# Antibody design against a halobacterial phosphopantetheine-binding protein

The target is a phosphopantetheine-binding protein from Halobacteria.

Target sequence: MSTTTESTVDEIVAERLGLAESAFDDETRFEEDVDAESLDLVELAEAVEATVGVHVPDEDLADLETVGEFKAYVAERA

Starting antibody Fv, heavy and light chains, each numbered sequentially from its first residue: VH: EVQLVESGGGLVQPGGSLRLSCAASGFTDKYGYMSWVRQAPGKGPEWVANIILSSGSTHYVDSVKGRFTISRDNAKNSLYLQMNSLRAEDTAVYYCARIDLEESAFSYWGQGTLVTVSS VL: DIQMTQSPSSLSASVGDRVTVTCRASEFVRNFLNWYQQKPGKAPKVLIYAANTLQSGVPSRFSGSGSGTDFTLTISSLQPEDFATYYCQQSNYPPLTFGQGTKLEIK

Backbone model:
């Protein structure tokens, strides 16, 4: 069961990447599976900070390959 | 040319098992998902299961969890649905269908294969 | 699960008529709402995806509108080949769910 924070991150990912929530899961890789680019990920991190209050530095963002890793990162710091 | 062709339907007793196959051709994209969608007589379609093509992750409608298994053979470009512990309410035409990531809609459908679960 | 409720369940119309079918989602589905046409003995065929985007090869007399929870399919001038059953379906959040259908019959 996802937390409220994780559900909020799912909504942000879906909205910022233009995807249905049904089109991805925790194992979905941003670049390889949905063709997200570096700018997309920066904008995603900015949206998360604005909504949830968690800052995701660029160096940490570069290491977050999957939606699940991104959600876990945010949830641990929320 | 994109084609999906289902096979394996038939008459089976409650509690029995059946394996459906879907031969896919003409697809070169690794994104999106393959699905089974069923339609009981006189009813609307019901999504049953999917497999995400890139990751291999599987998802099921609650009514079939633990009884049905979706799988894929990349070498044969085929999709399968193993159906166990069948019930009368599983009676339907079963369609193989595909969603492309961009559309998020079932844009490709096979012709369907009939599964009848009856004593 | 997100319940999709279509109205009407059936309707009769004449060639040349303008018809509308509505679909209401029980929860917000953004614009991830699709419309399908199904004729007897055939698989459904997508007409419109993303609420208002016409699938390639679908005549321009079909259009979709709405967002969020309330959606409409419109056929601007009904043709003989349009008599069929129409389904809406949300793809925003699993499980993917279909409406119960609207049967369009010749008057």

Every structure here is computed, and every verdict on binding is a prediction of interface quality with no experiment behind it.

## 1. Heavy-chain tyrosine 33 to lysine, with light-chain phenylalanine 32 to leucine

The first mutant carries two substitutions. Heavy-chain Tyr33, in CDR-H1, hydrogen-bonds to target Ser22 and packs against target Ala23. Light-chain Phe32, in CDR-L1, packs against target Leu19 and Ala20. The mutant replaces the first with lysine and the second with leucine.

The predicted binding verdict for the pair is that it worsens, so the starting design remains the best design so far. The model gives no placement of Lys33 or Leu32 reliable enough to read contacts from. Both substitutions remove an aromatic ring from a packed position, which may be part of the trouble, but this mutant cannot say how the loss divides between them.

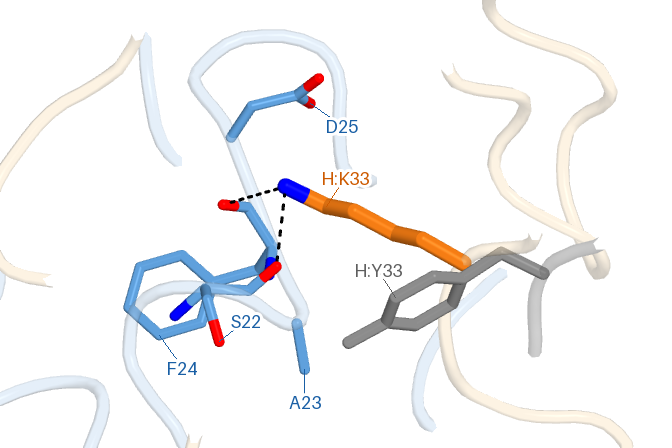
Close-up of heavy-chain tyrosine 33 to lysine near target Ser22, Ala23, Phe24 and Asp25, with the old side chain in gray, the new one in orange and the target's residues in blue. Throughout, dashed lines are the polar contacts of just the one model drawn; only those that persist from model to model count as bonds in the text.

## 2. Light-chain asparagine 92 to threonine

Light-chain Asn92 sits in CDR-L3. Its backbone hydrogen-bonds to the backbone of target Glu21 and Ser22, so the contact on record does not involve its side chain. The substitution puts threonine there.

Carrying threonine 92, the binder is predicted to attach less firmly, and the starting design stays in place. The new residue's contacts cannot be read with confidence. Since the original contact runs through the backbone, which both residues have, the contacts do not explain the loss.

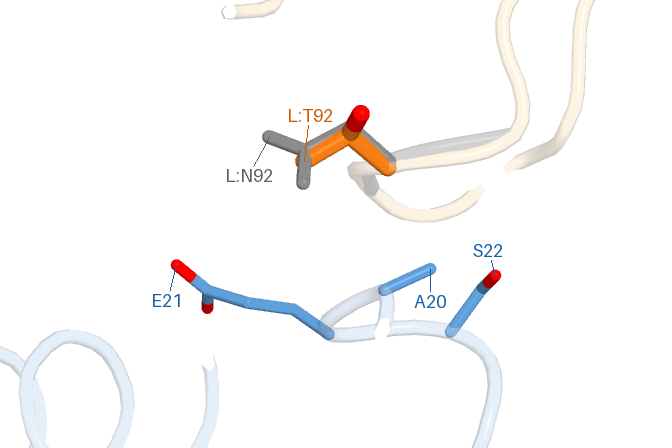
Close-up of light-chain asparagine 92 to threonine, laid onto the earlier design's pose, with target Ala20, Glu21 and Ser22.

## 3. Light-chain serine 91 to aspartate

One residue earlier in CDR-L3, light-chain Ser91 uses its backbone to hydrogen-bond to target Ser22. This mutant replaces the small, neutral serine with a negatively charged aspartate.

The interaction between the target and the aspartate 91 variant is predicted to suffer, and the starting design is kept again. No trustworthy contacts are modelled for Asp91. A plausible reason is charge: the target is rich in acidic residues, including Glu21 next to Ser22, and another negative charge is likely to be unwelcome there.

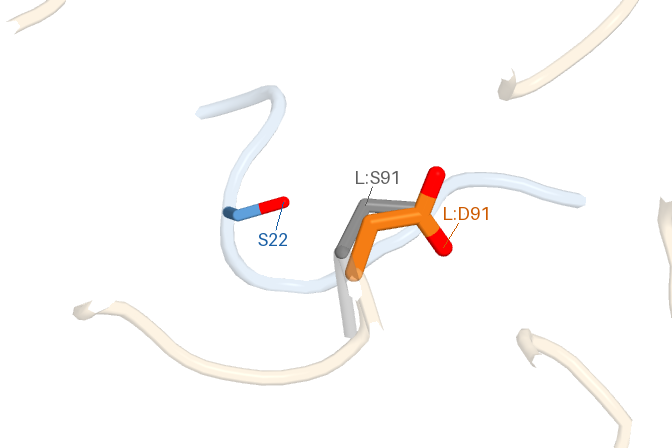
Close-up of light-chain serine 91 to aspartate, with target Ser22.

## 4. Heavy-chain isoleucine 52 to arginine

Heavy-chain Ile52 lies in CDR-H2 and makes only a marginal contact with target Asp25. The substitution exchanges this nonpolar side chain for a long, positively charged one.

The predicted binding verdict for arginine 52 is that it improves, and this mutant becomes the best design so far. In the model, the Arg52 side chain hydrogen-bonds to the backbone of target Ala23 and to target Thr28, and it packs against target Asp33. Elsewhere, heavy-chain Tyr31 now also packs against target Val34, and the backbone of heavy-chain Ser54 bonds to target Arg29, while heavy-chain Ser57 loses its bond to target Asp25. The likely reason for the gain is that arginine can form several hydrogen bonds at once, where the isoleucine side chain can form none.

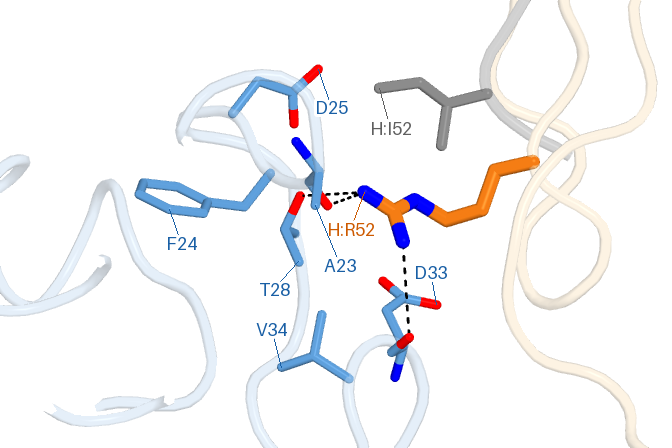
Close-up of heavy-chain isoleucine 52 to arginine, with target Ala23, Phe24, Asp25, Thr28, Asp33 and Val34.

## 5. Heavy-chain tyrosine 31 to phenylalanine

With Arg52 in place, heavy-chain Tyr31 in CDR-H1 packs against target Asp33, Val34 and Asp35, and also hydrogen-bonds to Asp35. Phenylalanine keeps the ring and removes the hydroxyl group.

Carrying phenylalanine 31, the binder is predicted to attach with about equal firmness. The substitution is not carried forward, and the Arg52 design stays the best. Phe31 still packs against target Asp33 and Asp35, but the hydrogen bond and the Val34 contact are gone. The inference is that the hydroxyl group adds little here, at least as the model sees it.

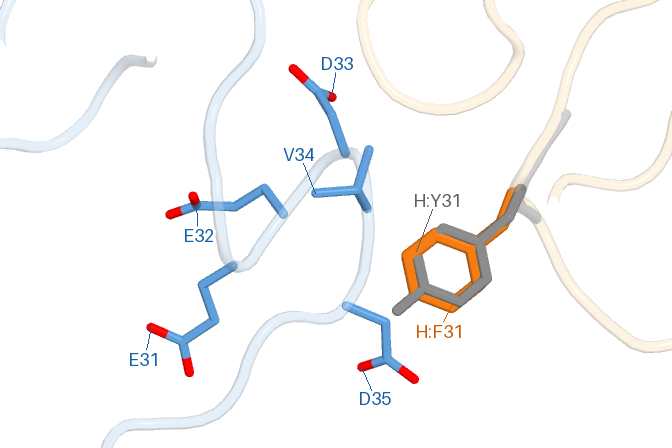
Close-up of heavy-chain tyrosine 31 to phenylalanine, with target Glu31, Glu32, Asp33, Val34 and Asp35.

## 6. Heavy-chain arginine 52 to glycine, with light-chain tyrosine 93 to glutamine

This mutant takes away the Arg52 side chain, with its bonds to the Ala23 backbone and Thr28 and its packing on Asp33, all on the target. It also replaces light-chain Tyr93, a CDR-L3 residue that packs against target Glu21, with glutamine.

The interaction between the target and this double variant is predicted to suffer badly, and the Arg52 design stands. Neither new residue has a dependable modelled position. Glycine has no side chain with which to replace arginine's contacts, which probably contributes, but the share owed to glutamine 93 is unknown.

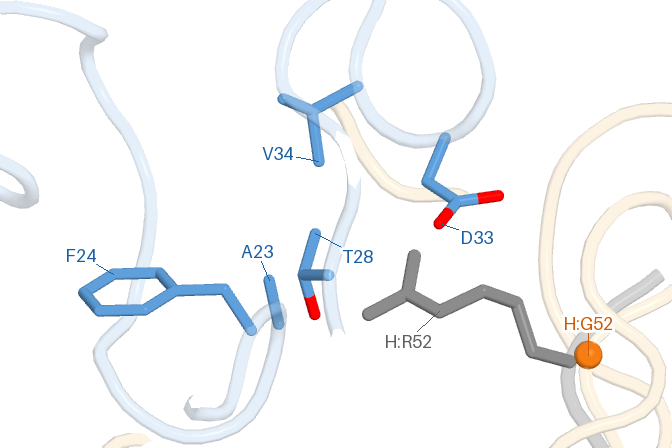
Close-up of heavy-chain arginine 52 to glycine, laid onto the earlier design's pose, with target Ala23, Phe24, Thr28, Asp33 and Val34.

## 7. Heavy-chain serine 104 to arginine

Heavy-chain Ser104, in CDR-H3, only grazes target Ala20. The substitution introduces a much larger, positively charged side chain.

The predicted binding verdict for arginine 104 is that it worsens by a large margin, so the best design so far does not change. The contacts of Arg104 cannot be read with any certainty. Size is the simplest suspect: a long side chain may not fit where a small serine sits beside a small alanine.

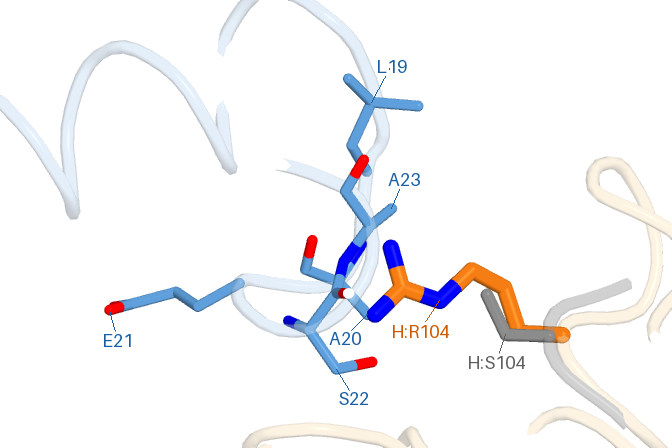
Close-up of heavy-chain serine 104 to arginine, laid onto the earlier design's pose, with target Leu19, Ala20, Glu21, Ser22 and Ala23.

## 8. Light-chain phenylalanine 32 to leucine

Here the light-chain substitution from the first mutant returns alone, now beside heavy-chain Arg52. Light-chain Phe32 still packs against target Leu19 and Ala20.

Carrying leucine 32, the binder is predicted to attach far less firmly, and the Arg52 design is retained. The model does not commit to a position for Leu32. Leucine is nonpolar too, so greasiness alone does not seem to be enough; the larger, aromatic ring of phenylalanine probably fills this spot better. The result also shows that this substitution is harmful by itself in the prediction, although the effect of lysine 33 remains unisolated.

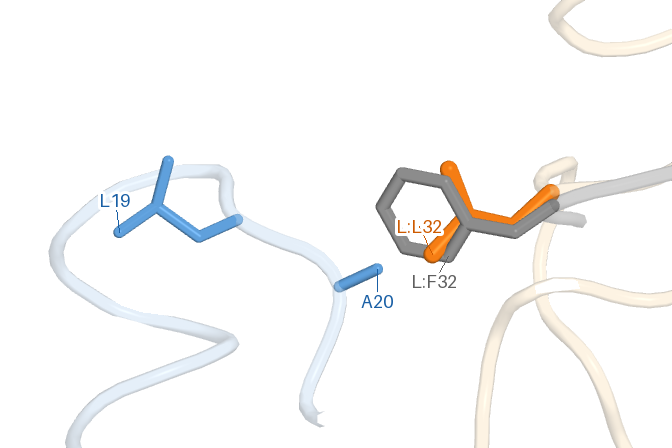
Close-up of light-chain phenylalanine 32 to leucine, with target Leu19 and Ala20.

## 9. Light-chain tyrosine 93 to histidine

Light-chain Tyr93 packs against target Glu21. Histidine is smaller but keeps an aromatic ring.

The interaction between the target and the histidine 93 variant is predicted to be essentially unaffected, and the Arg52 design remains the reference. His93 makes only faint contact with target Glu21 and Ser22, while heavy-chain Tyr33 gains a hydrogen bond to the backbone of target Ala23. That new bond may offset the weaker packing, though the model does not prove it.

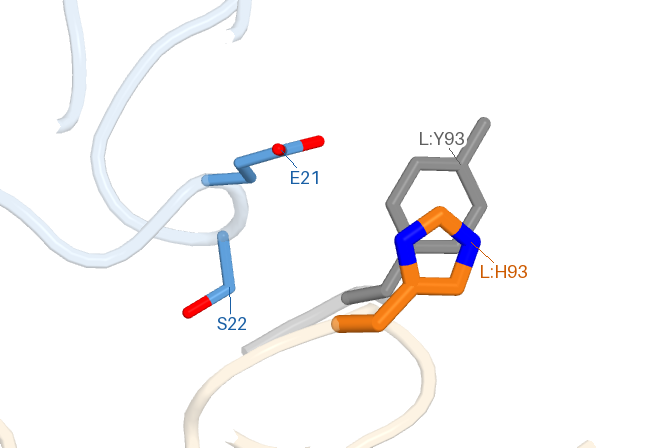
Close-up of light-chain tyrosine 93 to histidine, with target Glu21 and Ser22.

## 10. Heavy-chain arginine 52 to glycine, with heavy-chain serine 54 to asparagine

Both substitutions fall in CDR-H2. Arg52 holds the contacts with target Ala23, Thr28 and Asp33 described above. Heavy-chain Ser54 hydrogen-bonds to target Asp33 and packs against it, and its backbone bonds to target Arg29.

The predicted binding verdict for the pair is that it worsens, and the Arg52 design is kept. No contacts of Gly52 or Asn54 can be trusted. The lost arginine side chain is again a reasonable suspect, but glycine 52 has now appeared only in company, so its own effect is not isolated, and neither is that of asparagine 54.

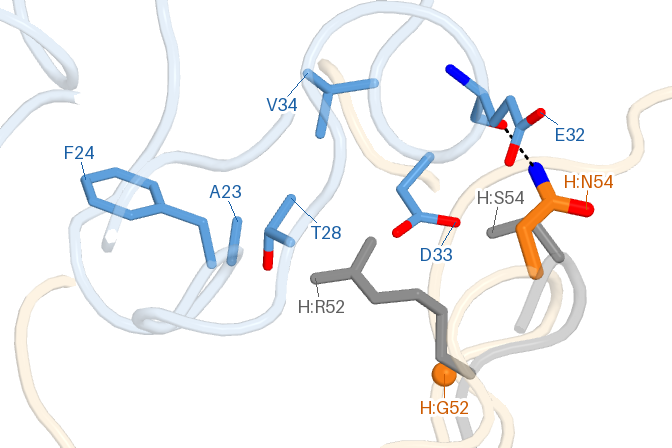
Close-up of heavy-chain serine 54 to asparagine and arginine 52 to glycine, with target Ala23, Phe24, Thr28, Glu32, Asp33 and Val34.

## 11. Heavy-chain leucine 101 to isoleucine

Heavy-chain Leu101, in CDR-H3, packs against target Leu19 and Val34. Isoleucine has the same number of atoms in a different branching pattern.

Carrying isoleucine 101, the binder is predicted to attach about as firmly as before, and the best design so far keeps its leucine. Ile101 packs against target Leu19 and Val34 and also reaches Ala23. One nonpolar side chain stands in for another of equal size, which probably explains the steady result.

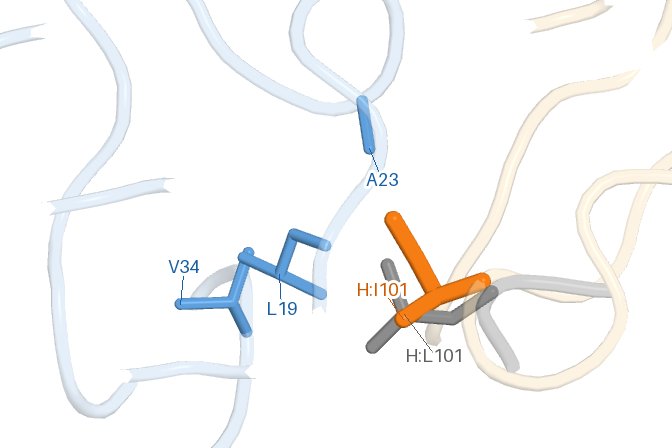
Close-up of heavy-chain leucine 101 to isoleucine, with target Leu19, Ala23 and Val34.

## 12. Light-chain asparagine 92 to leucine

Light-chain position 92 comes up again, with its backbone bonded to the backbone of target Glu21 and Ser22. This time the polar asparagine gives way to nonpolar leucine.

The interaction between the target and the leucine 92 variant is predicted to suffer, and the Arg52 design stays. Leu92 has no clearly modelled contacts. Polar threonine also fares worse at this position, so a simple polarity rule does not cover both cases, and the contacts leave the result unexplained.

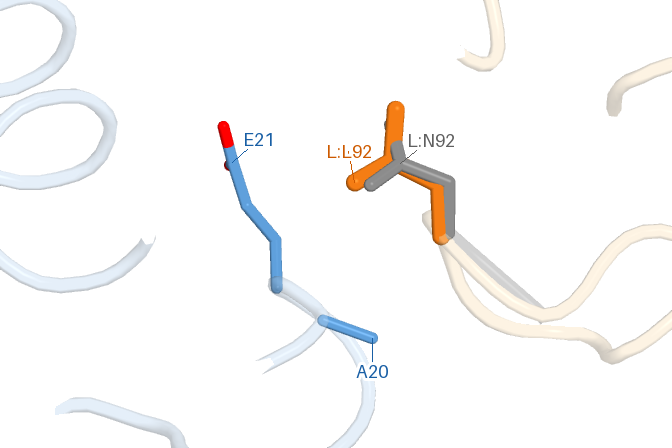
Close-up of light-chain asparagine 92 to leucine, laid onto the earlier design's pose, with target Ala20 and Glu21.

## 13. Heavy-chain arginine 52 to lysine

This mutant tests heavy-chain position 52 by itself. Lysine keeps the positive charge of arginine but has fewer hydrogen-bonding groups. At stake are the contacts with the target's Ala23 backbone, Thr28 and Asp33.

The predicted binding verdict for lysine 52 is that it worsens, so arginine stays. The model offers no firm contacts for Lys52. Positive charge alone therefore seems insufficient here; arginine's greater capacity for hydrogen bonding is the likely difference.

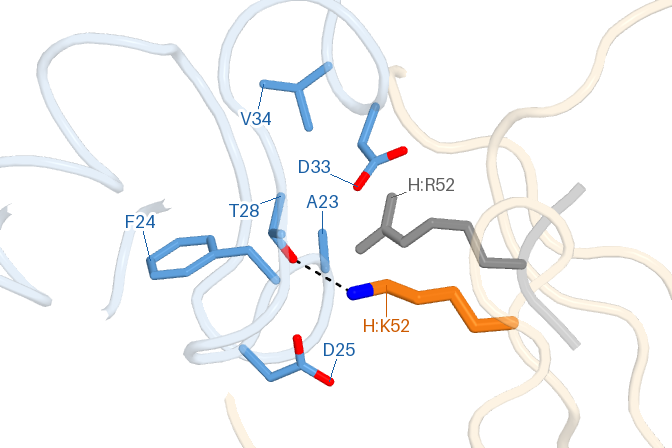
Close-up of heavy-chain arginine 52 to lysine, with target Ala23, Phe24, Asp25, Thr28, Asp33 and Val34.

## 14. Heavy-chain serine 54 to glycine, with heavy-chain leucine 101 to methionine

Heavy-chain Ser54 contacts target Asp33 and Arg29, and heavy-chain Leu101 packs against target Leu19 and Val34. Glycine removes the serine side chain, while methionine offers a longer, more flexible nonpolar one.

Carrying both substitutions, the binder is predicted to attach less firmly, and the Arg52 design is unchanged. Neither Gly54 nor Met101 is placed with confidence. Glycine cannot replace a side-chain hydrogen bond to Asp33, which may matter, but the two effects are not separated.

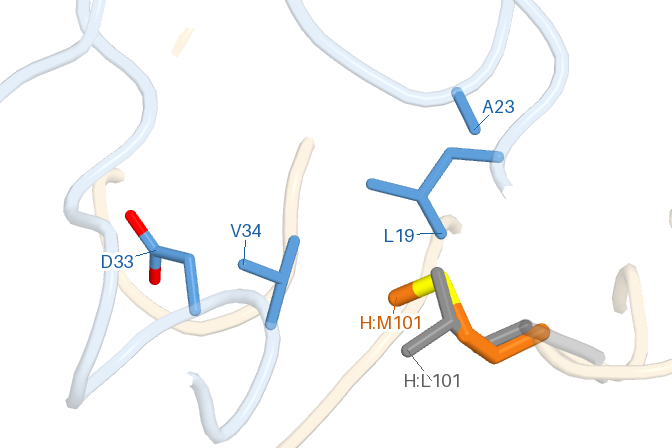
Close-up of heavy-chain leucine 101 to methionine, with target Leu19, Ala23, Asp33 and Val34.

## 15. Heavy-chain serine 55 to threonine

Heavy-chain Ser55, also in CDR-H2, lies at the edge of contact with target Arg29 and Asp33. Threonine keeps the hydroxyl group and adds a methyl group.

The interaction between the target and the threonine 55 variant is predicted to suffer, and the serine is retained. Thr55 has no reliable contacts to inspect. The added bulk could be responsible, but so slight an original contact does not explain the drop.

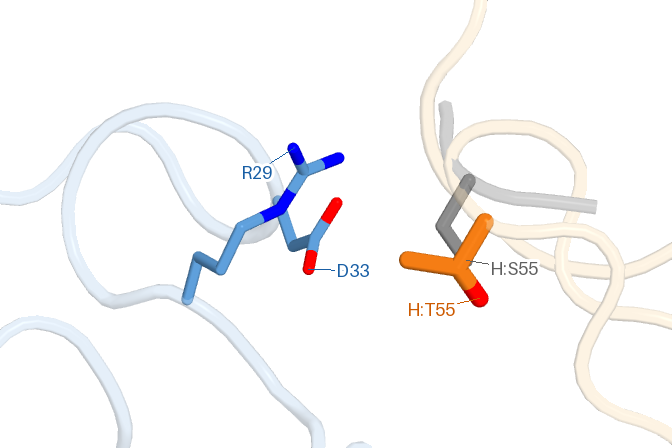
Close-up of heavy-chain serine 55 to threonine, with target Arg29 and Asp33.

## 16. Light-chain proline 94 to arginine

Light-chain Pro94, in CDR-L3, packs against target Ser22. The substitution replaces a compact, nonpolar residue with a long, positively charged one.

The predicted binding verdict for arginine 94 is that it improves by a large margin. This mutant, which also carries heavy-chain Arg52, becomes the best design so far. The Arg94 side chain hydrogen-bonds to the backbone of target Ser22 and Phe24 while still packing against Ser22. Heavy-chain Tyr33 gains a bond to the backbone of target Ala23; in exchange, heavy-chain Tyr31 loses its packing on Val34 and heavy-chain Arg52 its bond to Thr28. The new hydrogen bonds, which proline's side chain cannot make, are the likely source of the gain.

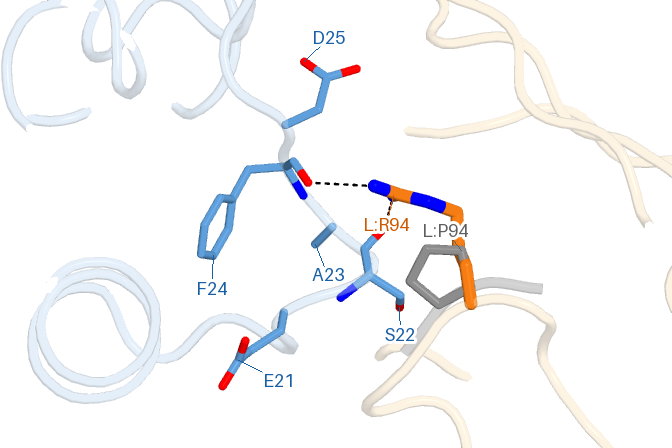
Close-up of light-chain proline 94 to arginine, with target Glu21, Ser22, Ala23, Phe24 and Asp25.

## 17. Heavy-chain tyrosine 31 to lysine, with light-chain asparagine 92 to glutamate

Heavy-chain Tyr31 now packs against target Asp33 and Asp35. Light-chain Asn92 bonds through its backbone to the backbone of target Glu21 and Ser22, and its side chain also bonds to the backbone of Glu21. The mutant places a positive charge at the first position and a negative charge at the second.

Carrying both substitutions, the binder is predicted to attach more firmly, and the mutant becomes the new best design. Lys31 forms a salt bridge with target Asp35, hydrogen-bonds to the backbone of target Glu32, and packs against Glu32, Asp33 and Asp35. Glu92 keeps all the bonds of Asn92, though its charge lies close to the like charge of target Glu21. Heavy-chain His59 now packs against target Asp25, and heavy-chain Tyr33 loses its bond to the Ala23 backbone. Opposite charges make lysine 31 the easier gain to rationalize, but the pair is never split, so neither substitution can claim the credit.

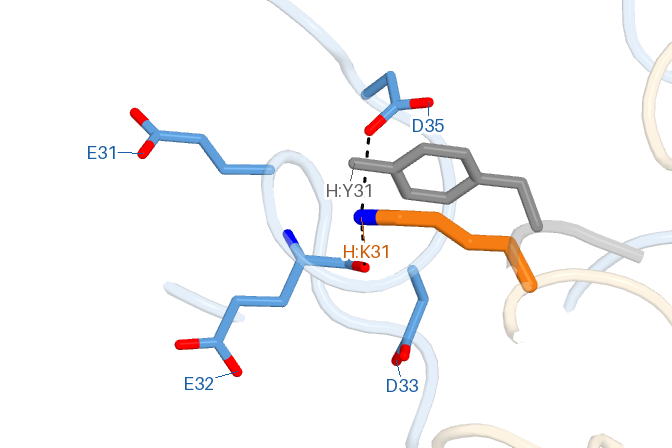
Close-up of heavy-chain tyrosine 31 to lysine, with target Glu31, Glu32, Asp33 and Asp35.

## The final design

The last mutant is the best overall. It differs from the start by heavy-chain Lys31 and Arg52 and light-chain Glu92 and Arg94, and its predicted binding is far better.

Final antibody Fv, heavy and light chains: VH: EVQLVESGGGLVQPGGSLRLSCAASGFTDKKGYMSWVRQAPGKGPEWVANIRLSSGSTHYVDSVKGRFTISRDNAKNSLYLQMNSLRAEDTAVYYCARIDLEESAFSYWGQGTLVTVSS VL: DIQMTQSPSSLSASVGDRVTVTCRASEFVRNFLNWYQQKPGKAPKVLIYAANTLQSGVPSRFSGSGSGTDFTLTISSLQPEDFATYYCQQSEYRPLTFGQGTKLEIK

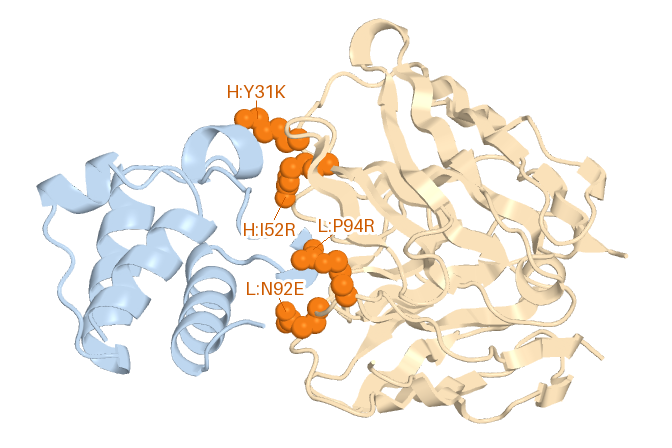
The whole final complex, with the target in pale blue, the binder in pale orange and the side chains that differ from the start as orange spheres.

## What this target wants from a binder

The predictions favor a binder that brings hydrogen-bonding, positively charged side chains to selected points on an acidic surface. Heavy-chain position 52 favors arginine, which reaches the target's Ala23 backbone and Asp33; isoleucine and lysine both rank below it. Light-chain position 94 strongly favors arginine over proline, with bonds to the backbone of target Ser22 and Phe24. Charge must be well placed, however: arginine at heavy-chain position 104 is predicted to be very damaging, so a small residue is the safer choice there.

The nonpolar contacts need matching shapes. Light-chain position 32 favors phenylalanine against target Leu19 and Ala20, and leucine is a poor substitute. Heavy-chain position 101 accepts leucine or isoleucine near target Val34; methionine is tested only alongside another change. At light-chain position 93, tyrosine and histidine are predicted to serve about equally well beside target Glu21.

Heavy-chain position 31 tolerates tyrosine or phenylalanine, and lysine looks promising near target Asp35, though it is tested only together with light-chain Glu92. At that light-chain position, threonine and leucine are best avoided; glutamate is compatible with a strong prediction, but its own effect is unknown. The predictions also favor keeping serine at light-chain position 91 rather than aspartate, and at heavy-chain position 55 rather than threonine. Heavy-chain Tyr33 and Ser54 are sensible to keep for their contacts with target Ala23 and Asp33, with the caution that their replacements are never tested alone.